# A nanobody against a sigma factor helix

An oily leucine, on a helix otherwise studded with charges, marks this site on an Oceanobacillus protein containing an RNA polymerase sigma factor 70 region 4 type 2 domain. Every structure and outcome here comes from a structure prediction model, and real binding may differ.

Target sequence: MKEIGNHIIKRVRKGNNQAFQKLVQHYQHSIYTLSILMLGNEKKAEVLATETFLYAYSHINDYIKADMKFSVWLYQSMASLAQRQLEEGCNKRDAKMKISTEGILLYLLNIPFKKRLAIILNCCYHLSEREISEVLHTPRSEIRSYIYQVREKLAKELRCADSIKEADFLCSLG

Starting nanobody: QVQLQESGGGLVQAGGSLRLSCAASGNTFSYYALGWYRQAPGKEREFVAAISERGITAYADSVKGRFTISRDNAKNTVYLQMNSLKPEDTAVYYCASLLRNYWGQGTQVTVSS

A model of the two together, with the target as the first chain:
Amino acid sequence: MKEIGNHIIKRVRKGNNQAFQKLVQHYQHSIYTLSILMLGNEKKAEVLATETFLYAYSHINDYIKADMKFSVWLYQSMASLAQRQLEEGCNKRDAKMKISTEGILLYLLNIPFKKRLAIILNCCYHLSEREISEVLHTPRSEIRSYIYQVREKLAKELRCADSIKEADFLCSLG
Amino acid sequence: QVQLQESGGGLVQAGGSLRLSCAASGNTFSYYALGWYRQAPGKEREFVAAISERGITAYADSVKGRFTISRDNAKNTVYLQMNSLKPEDTAVYYCASLLRNYWGQGTQVTVSS
Repeated sequence: MKEIGNHIIKRVRKGNNQAFQKLVQHYQHSIYTLSILMLGNEKKAEVLATETFLYAYSHINDYIKADMKFSVWLYQSMASLAQRQLEEGCNKRDAKMKISTEGILLYLLNIPFKKRLAIILNCCYHLSEREISEVLHTPRSEIRSYIYQVREKLAKELRCADSIKEADFLCSLG
Repeated sequence: QVQLQESGGGLVQAGGSLRLSCAASGNTFSYYALGWYRQAPGKEREFVAAISERGITAYADSVKGRFTISRDNAKNTVYLQMNSLKPEDTAVYYCASLLRNYWGQGTQVTVSS
């Protein structure tokens, strides 16, 4: 993922609406896609994506102090908001909302939050274990273990003729 | 189709207060973030405040402590309470959605010295 230019971030800090629109446009697809994969609900994903960008605007100075890529900081912000949203709304999927919740997506929605986010960020968004550790506030060794466990379970659960192709498809979404 | 309609603008002396309203109609936006932007003559449009469906807010630094955004989801309406108004707050205020690029027509706020 190409990072947005620092000059845009500086203008957002000063309240420039066009810079904020550029920031949203640059990251909107990736944040909305991640929100869908994490929540399995279009309405909840819209809310999460919106709140992620509001949070980023309000706390943009915290990013300036952070030693990480803006995308990593943005995913970290989204992860915190997503976890709060799931705790408030219980861990259930809106079954009528997703026509694409069959197969690999349905499997992902049944994985616990941290493991689900770790595999998606690693395989689809190509984040390193260190970057995922920053997103989840979780030691790198645990991130490595989560990714291993999910890949092992995925191999066992999807042993039909297309299971490897479905895993490769998921990893190509990022 | 979504329509956003602002109201509550007007002329007020410095130090005064105004309350802006933004009603959403057409398709329901009660679960979208709505907010306020403003544009003074000859200047770029700037962000003022926004509020999510769950009540998470963001404010521009220039209005923190003076402006309060709130929402009534039953009425699909967002409010901007503007206190301690300054001549620098003079602008056309627009209601807008954060992610969907829907905009109202604007309401004029004029703060006299």

Numbering is sequential along each chain, with no antibody scheme. Each mutant is built on and compared with the current lead, initially the starting nanobody.

## CDR2 and CDR1 along the helix

What does Ser52→Tyr/Glu53→Ile do in CDR2, where Ser52 hydrogen-bonds to target Glu51 and Glu53 grazes target Val47? The pair is predicted to be very harmful. No reliable binding pose emerges, perhaps because tyrosine is too bulky for the serine's place, though either edit could be responsible.

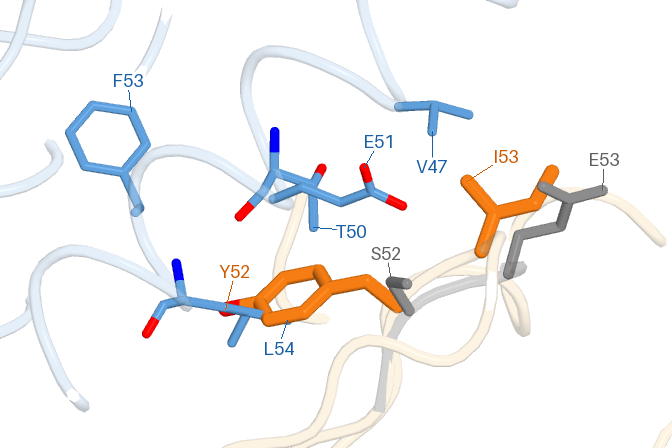
Ser52→Tyr/Glu53→Ile overlaid on the earlier pose near Val47 and Glu51, with old side chains gray, new ones orange and target residues blue. These views use one predicted model apiece and draw its polar contacts as dashes; the discussion ignores those that don't recur across predictions.

How does Tyr32→Arg/Asn101→His fare, given that binder Tyr32 in CDR1 rests on target Glu46 and Asn101 in CDR3 has no lasting contact? It is predicted to be severely harmful, leaving the pose uncertain. Arginine might seem a natural partner for glutamate, but the ring's packing may matter more.

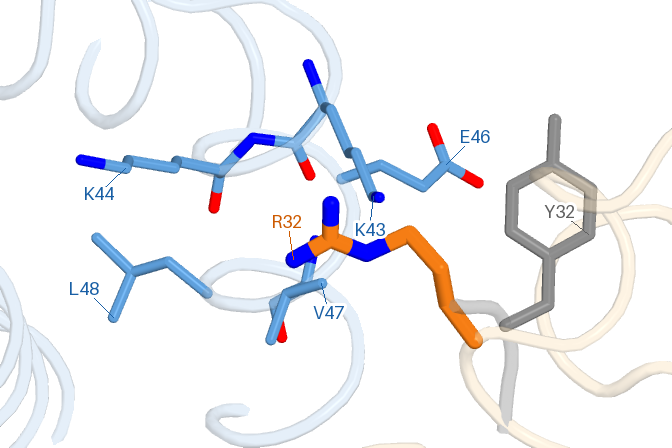
Tyr32→Arg overlaid on the earlier pose, by target Lys43 and Glu46.

In CDR2, Arg54 forms salt bridges with target Glu51 and Glu88, and Ala58 lies against target Leu54. What follows from Arg54→Gln/Ala58→Thr? The mutant is predicted to be very harmful and cannot be placed with confidence. Neutral glutamine cannot make salt bridges, and threonine may crowd the leucine.

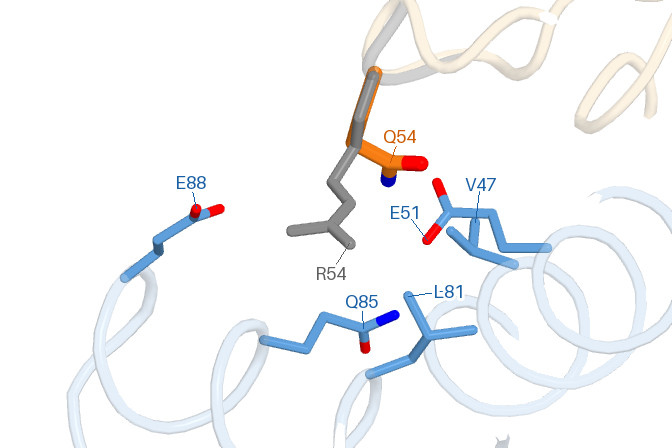
Arg54→Gln overlaid on the earlier pose, by target Glu51 and Glu88.

And Thr57→Ser/Ala58→Tyr, where Thr57 only brushes target Ser58 and Ala58 meets target Leu54? This is predicted to be highly harmful, with no settled pose. Both mutants that enlarge Ala58 suggest limited room, although neither isolates it.

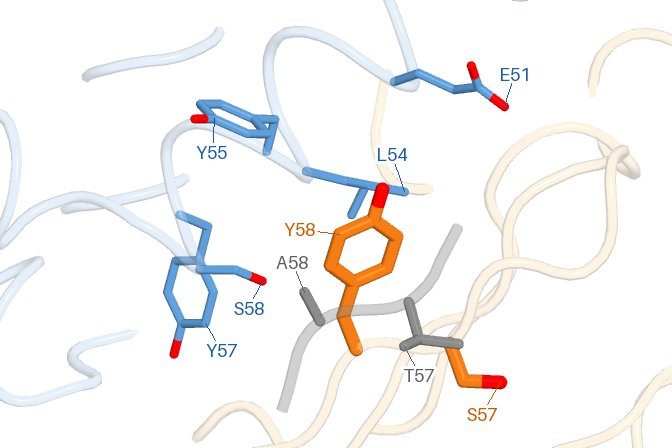
Thr57→Ser/Ala58→Tyr beside target Leu54, Tyr57 and Ser58.

## The CDR3 leucines

Binder Leu98 contacts target Phe20, Thr50 and Leu54, while Leu99 contacts Ala49, Thr50 and Phe53. What happens with Leu98→Tyr/Leu99→Met? The prediction is that it is very harmful. The model finds no convincing complex, possibly because this largely nonpolar patch is selective about shape.

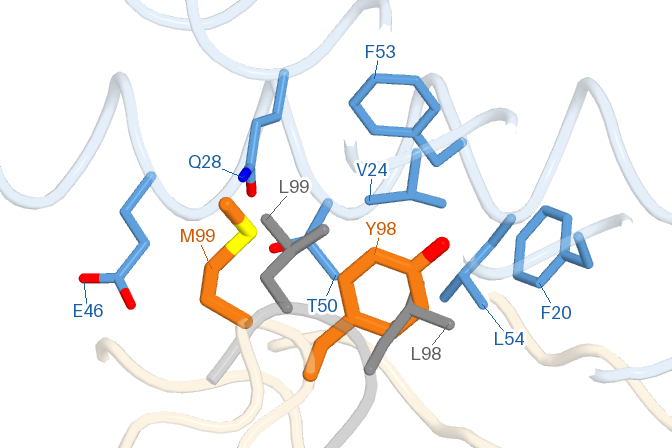
Leu98→Tyr/Leu99→Met among target Phe20, Thr50, Phe53 and Leu54.

What about Leu99→Tyr alone, against target Ala49, Thr50 and Phe53? The single edit is predicted to be severely harmful. The pose becomes unreliable, probably because a rigid ring with a polar tip fits badly where leucine sits.

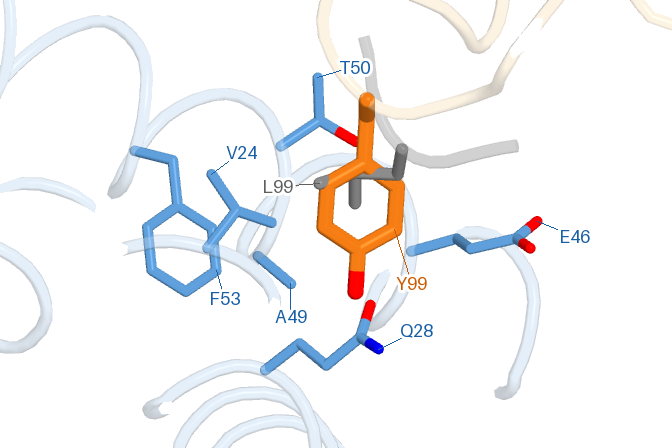
Leu99→Tyr near target Ala49, Thr50 and Phe53.

## Around the target's Glu51 and Glu46

Ile56 in CDR2 leans on target Glu51. What does Ile56→Arg bring? It is predicted to be helpful and becomes the current lead. Arg56 takes over the Glu51 salt bridge from binder Arg54 and packs against target Glu51, Leu54 and Tyr55. A long stem with a charged tip likely suits this mixed surface, despite the like charge of target Arg84 nearby.

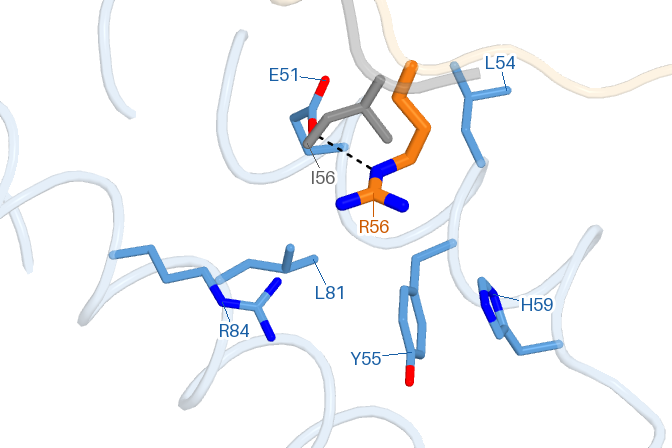
Ile56→Arg with target Glu51, Leu54, Tyr55 and Arg84.

How does Thr28→Pro/Leu99→Met compare, when Thr28 in CDR1 has no steady partner and Leu99 touches target Ala49, Thr50 and Phe53? The pair is predicted to be very harmful. Met99 keeps Thr50 and Phe53 and trades Ala49 for target Gln28, while Pro28 stays out of contact. These small shifts do not explain so large a drop.

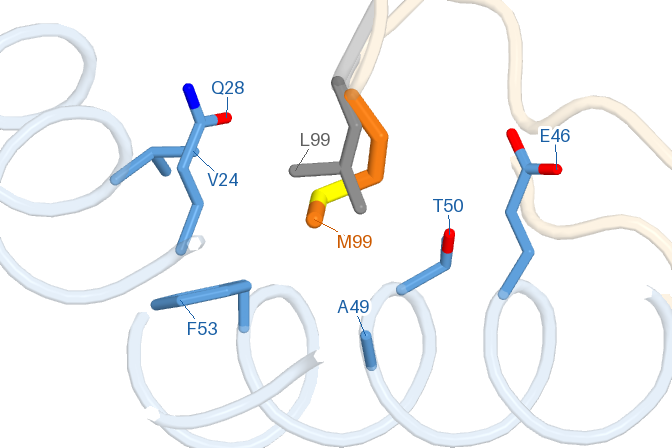
Leu99→Met near target Gln28, Thr50 and Phe53.

Binder Ala58 now rests on target Tyr57, and Arg100 in CDR3 forms a salt bridge with target Glu46. What comes of Ala58→Thr/Arg100→Pro? It is predicted to be highly harmful, and no dependable pose remains. Proline offers glutamate no hydrogen bond and constrains the loop, but crowding at 58 could also contribute.

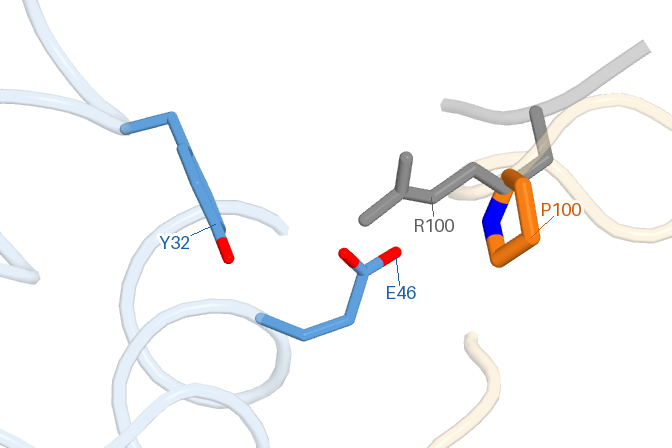
Arg100→Pro overlaid on the earlier pose, by target Tyr32 and Glu46.

What of Ile51→Phe/Arg100→His, which alters a CDR2 residue skimming target Leu54 and the arginine paired with target Glu46? This mutant is predicted to be helpful and is carried forward. His100 hydrogen-bonds to Glu46 and packs on target Tyr32, while Phe51 makes only glancing contact. Binder Tyr31 also gains a hydrogen bond to target Glu42. Histidine's combination of polarity and ring packing may explain the gain, though the edits are not separated.

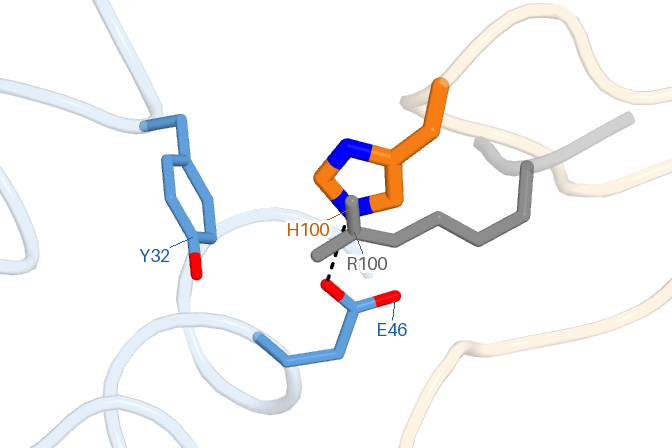
Arg100→His with target Tyr32 and Glu46.

## The surface near the target's Val47

Binder Glu53 lies on target Val47, and His100 engages target Tyr32 and Glu46. How does Glu53→Tyr/His100→Arg turn out? It is predicted to be very harmful, giving no trustworthy pose. Earlier leads accommodate Arg100, so suspicion falls more on the tyrosine or the combination.

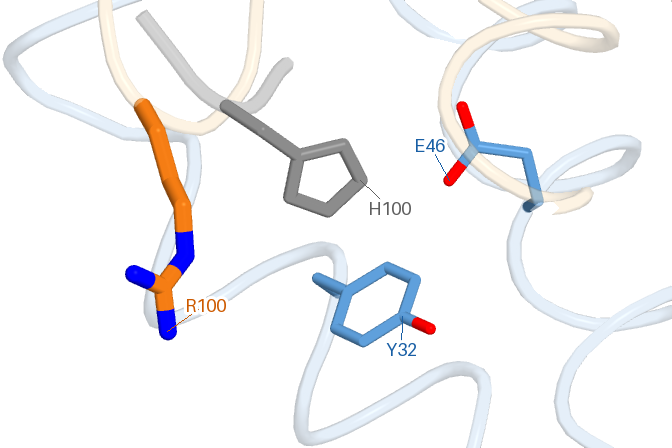
His100→Arg overlaid on the earlier pose, by target Tyr32 and Glu46.

What does Tyr32→Ser/Leu99→Met do, now that binder Tyr32 just grazes target Glu46 and Leu99 meets target Ala49 and Phe53? Severely harmful is the prediction, with the complex left ill-defined. The tyrosine might support the binder's own loops, but its slight target contact explains little.

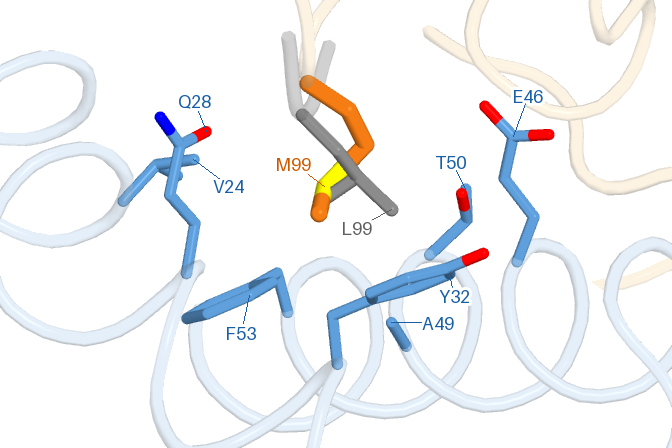
Leu99→Met near target Ala49, Thr50 and Phe53.

What happens when Glu53→Tyr is made by itself, at the contact with target Val47? It is predicted to be very harmful. No firm pose is found, so in this lead, which carries Phe51, the tyrosine alone is enough to upset the model.

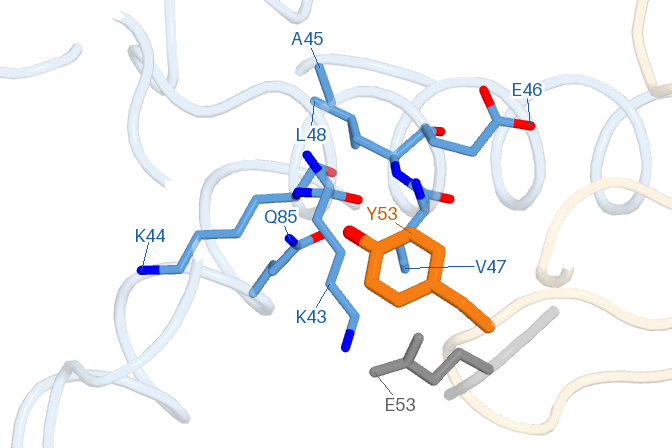
Glu53→Tyr overlaid on the earlier pose, by target Lys43 and Val47.

And Phe51→Ile/Glu53→Tyr, where Phe51 brushes target Thr50 and Leu54 and Glu53 touches Val47? Together they are predicted to be helpful, and the mutant becomes the current lead. Tyr53 packs against target Lys43 and Val47 and hydrogen-bonds to the lysine, while Ile51 hardly reaches Leu54. Only position 51 differs from the previous mutant, so the tyrosine's effect depends on that neighbor. Perhaps CDR2 cannot arrange both rings at once.

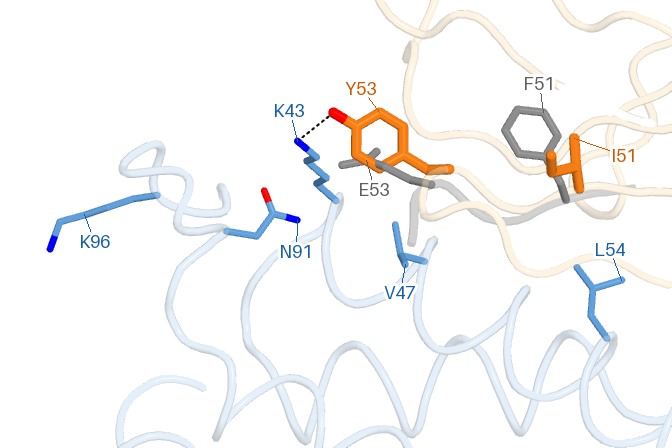
Phe51→Ile/Glu53→Tyr near target Lys43, Val47 and Leu54.

Binder Tyr31 in CDR1 covers target Lys43 and Glu46, and Arg56 spans target Glu51, Leu54 and Tyr55. What results from Tyr31→Arg/Arg56→Asn? The pair is predicted to be harmful. Arg31 contacts Lys43 and Val47, Asn56 makes only a hydrogen bond to Glu51, and binder Tyr53 stops packing on Lys43. Lost packing plausibly outweighs the gains, which include a restored salt bridge from binder Arg54 to Glu51.

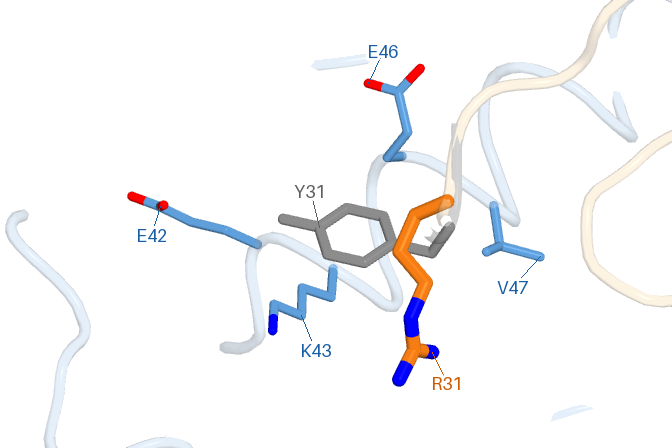
Tyr31→Arg with target Lys43, Glu46 and Val47.

## Around the target's Thr50

How does Ser30→Arg/Leu99→Met fare, with Ser30 in CDR1 making no regular contact and Leu99 touching target Gln28, Thr50 and Phe53? It is predicted to be helpful, and both edits are kept. Met99 holds those contacts and adds Ala49, while Arg30 finds no steady partner. The His100 backbone now hydrogen-bonds to target Gln28, and binder Glu46 in the framework to the backbone of target Asn16. Methionine also appears in three much poorer mutants, so any benefit probably depends on the surrounding sequence.

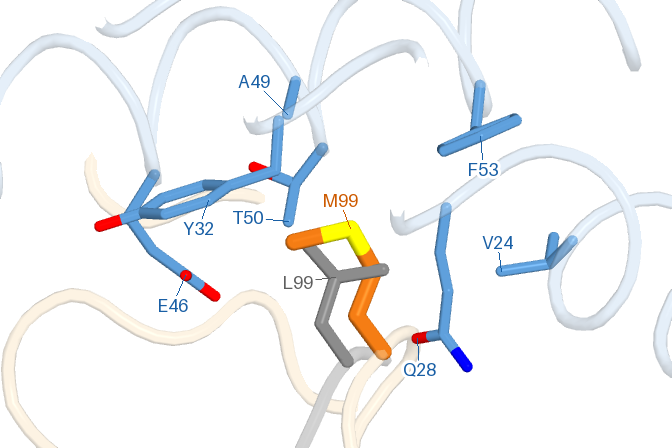
Leu99→Met among target Gln28, Ala49, Thr50 and Phe53.

What about Ala33→Pro/Tyr59→Thr, where Ala33 in CDR1 sits against target Thr50 and Tyr59 in CDR2 skims target Arg13 and Tyr57? This is predicted to be highly harmful, with no credible pose. Proline may distort the backbone at a close contact, though the lost tyrosine could matter too.

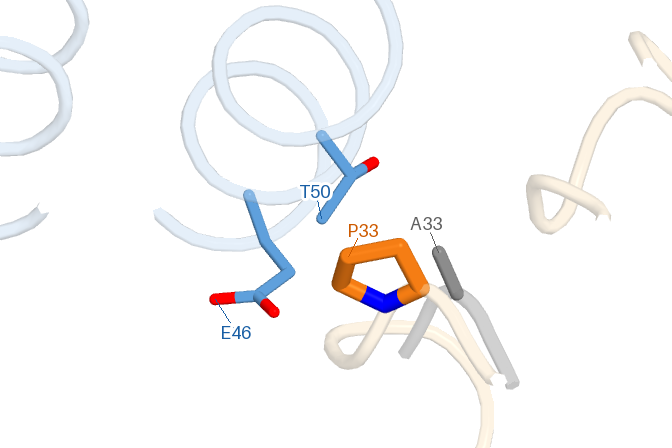
Ala33→Pro overlaid on the earlier pose, by target Glu46 and Thr50.

Binder Ala50 in CDR2 lightly touches target Leu54, and Leu98 contacts target Phe20, Thr50 and Leu54. What does Ala50→Thr/Leu98→Tyr do? The mutant is predicted to be very harmful, and its placement is uncertain. Both edits add bulk near the same target leucine, which suggests overcrowding.

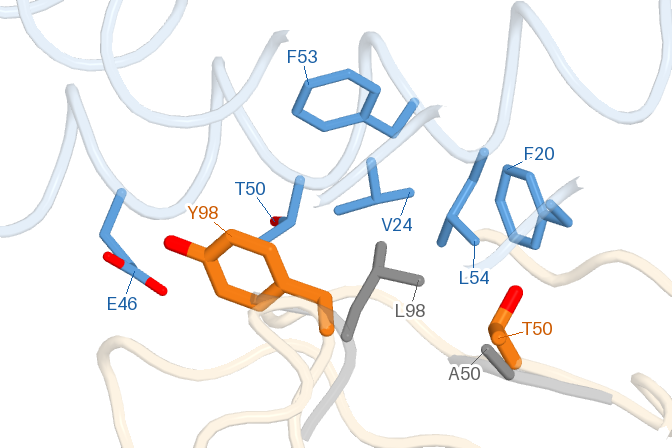
Ala50→Thr/Leu98→Tyr overlaid on the earlier pose, near target Phe20, Thr50 and Leu54.

## The whole interface

The best design carries Ser30→Arg/Glu53→Tyr/Ile56→Arg/Leu99→Met/Arg100→His. It is predicted to be far better than the start, and its interface is modelled with confidence.

Final nanobody: QVQLQESGGGLVQAGGSLRLSCAASGNTFRYYALGWYRQAPGKEREFVAAISYRGRTAYADSVKGRFTISRDNAKNTVYLQMNSLKPEDTAVYYCASLMHNYWGQGTQVTVSS

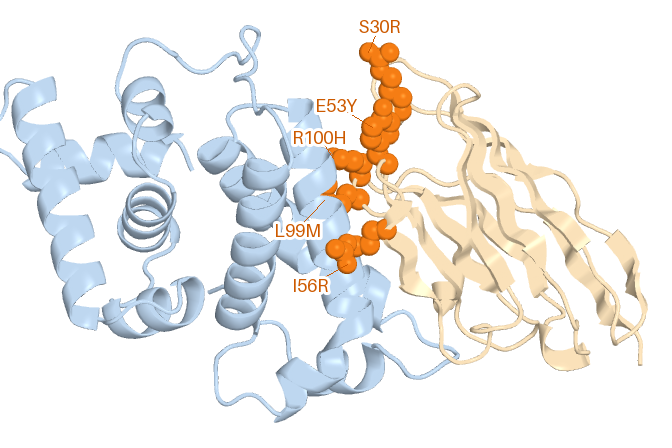
The final complex, with the target pale blue, the binder pale orange and the changed side chains as orange spheres.

At the center, the predictions favor nonpolar, non-aromatic CDR3 side chains against target Phe20, Thr50, Phe53 and Leu54: leucine at binder 98, and leucine or, in the right context, methionine at 99. Small binder residues at 33, 50, 52 and 58 accompany every lead.

Around that center, they favor side chains that combine packing with polarity. Binder Arg56, the only edit helpful on its own, ends up packing on target Glu51 and Leu54, while binder Arg54 pairs with Glu88. Binder Tyr31, Tyr32 and His100 gather at target Glu46, and Tyr53 covers target Lys43 and Val47 when binder 51 is isoleucine.

The clearest things to avoid in these models are tyrosine at binder 99 and Tyr53 alongside Phe51. Tyrosine at 98, extra bulk at the small positions and new prolines also look unfavorable, although those were tested only with other edits.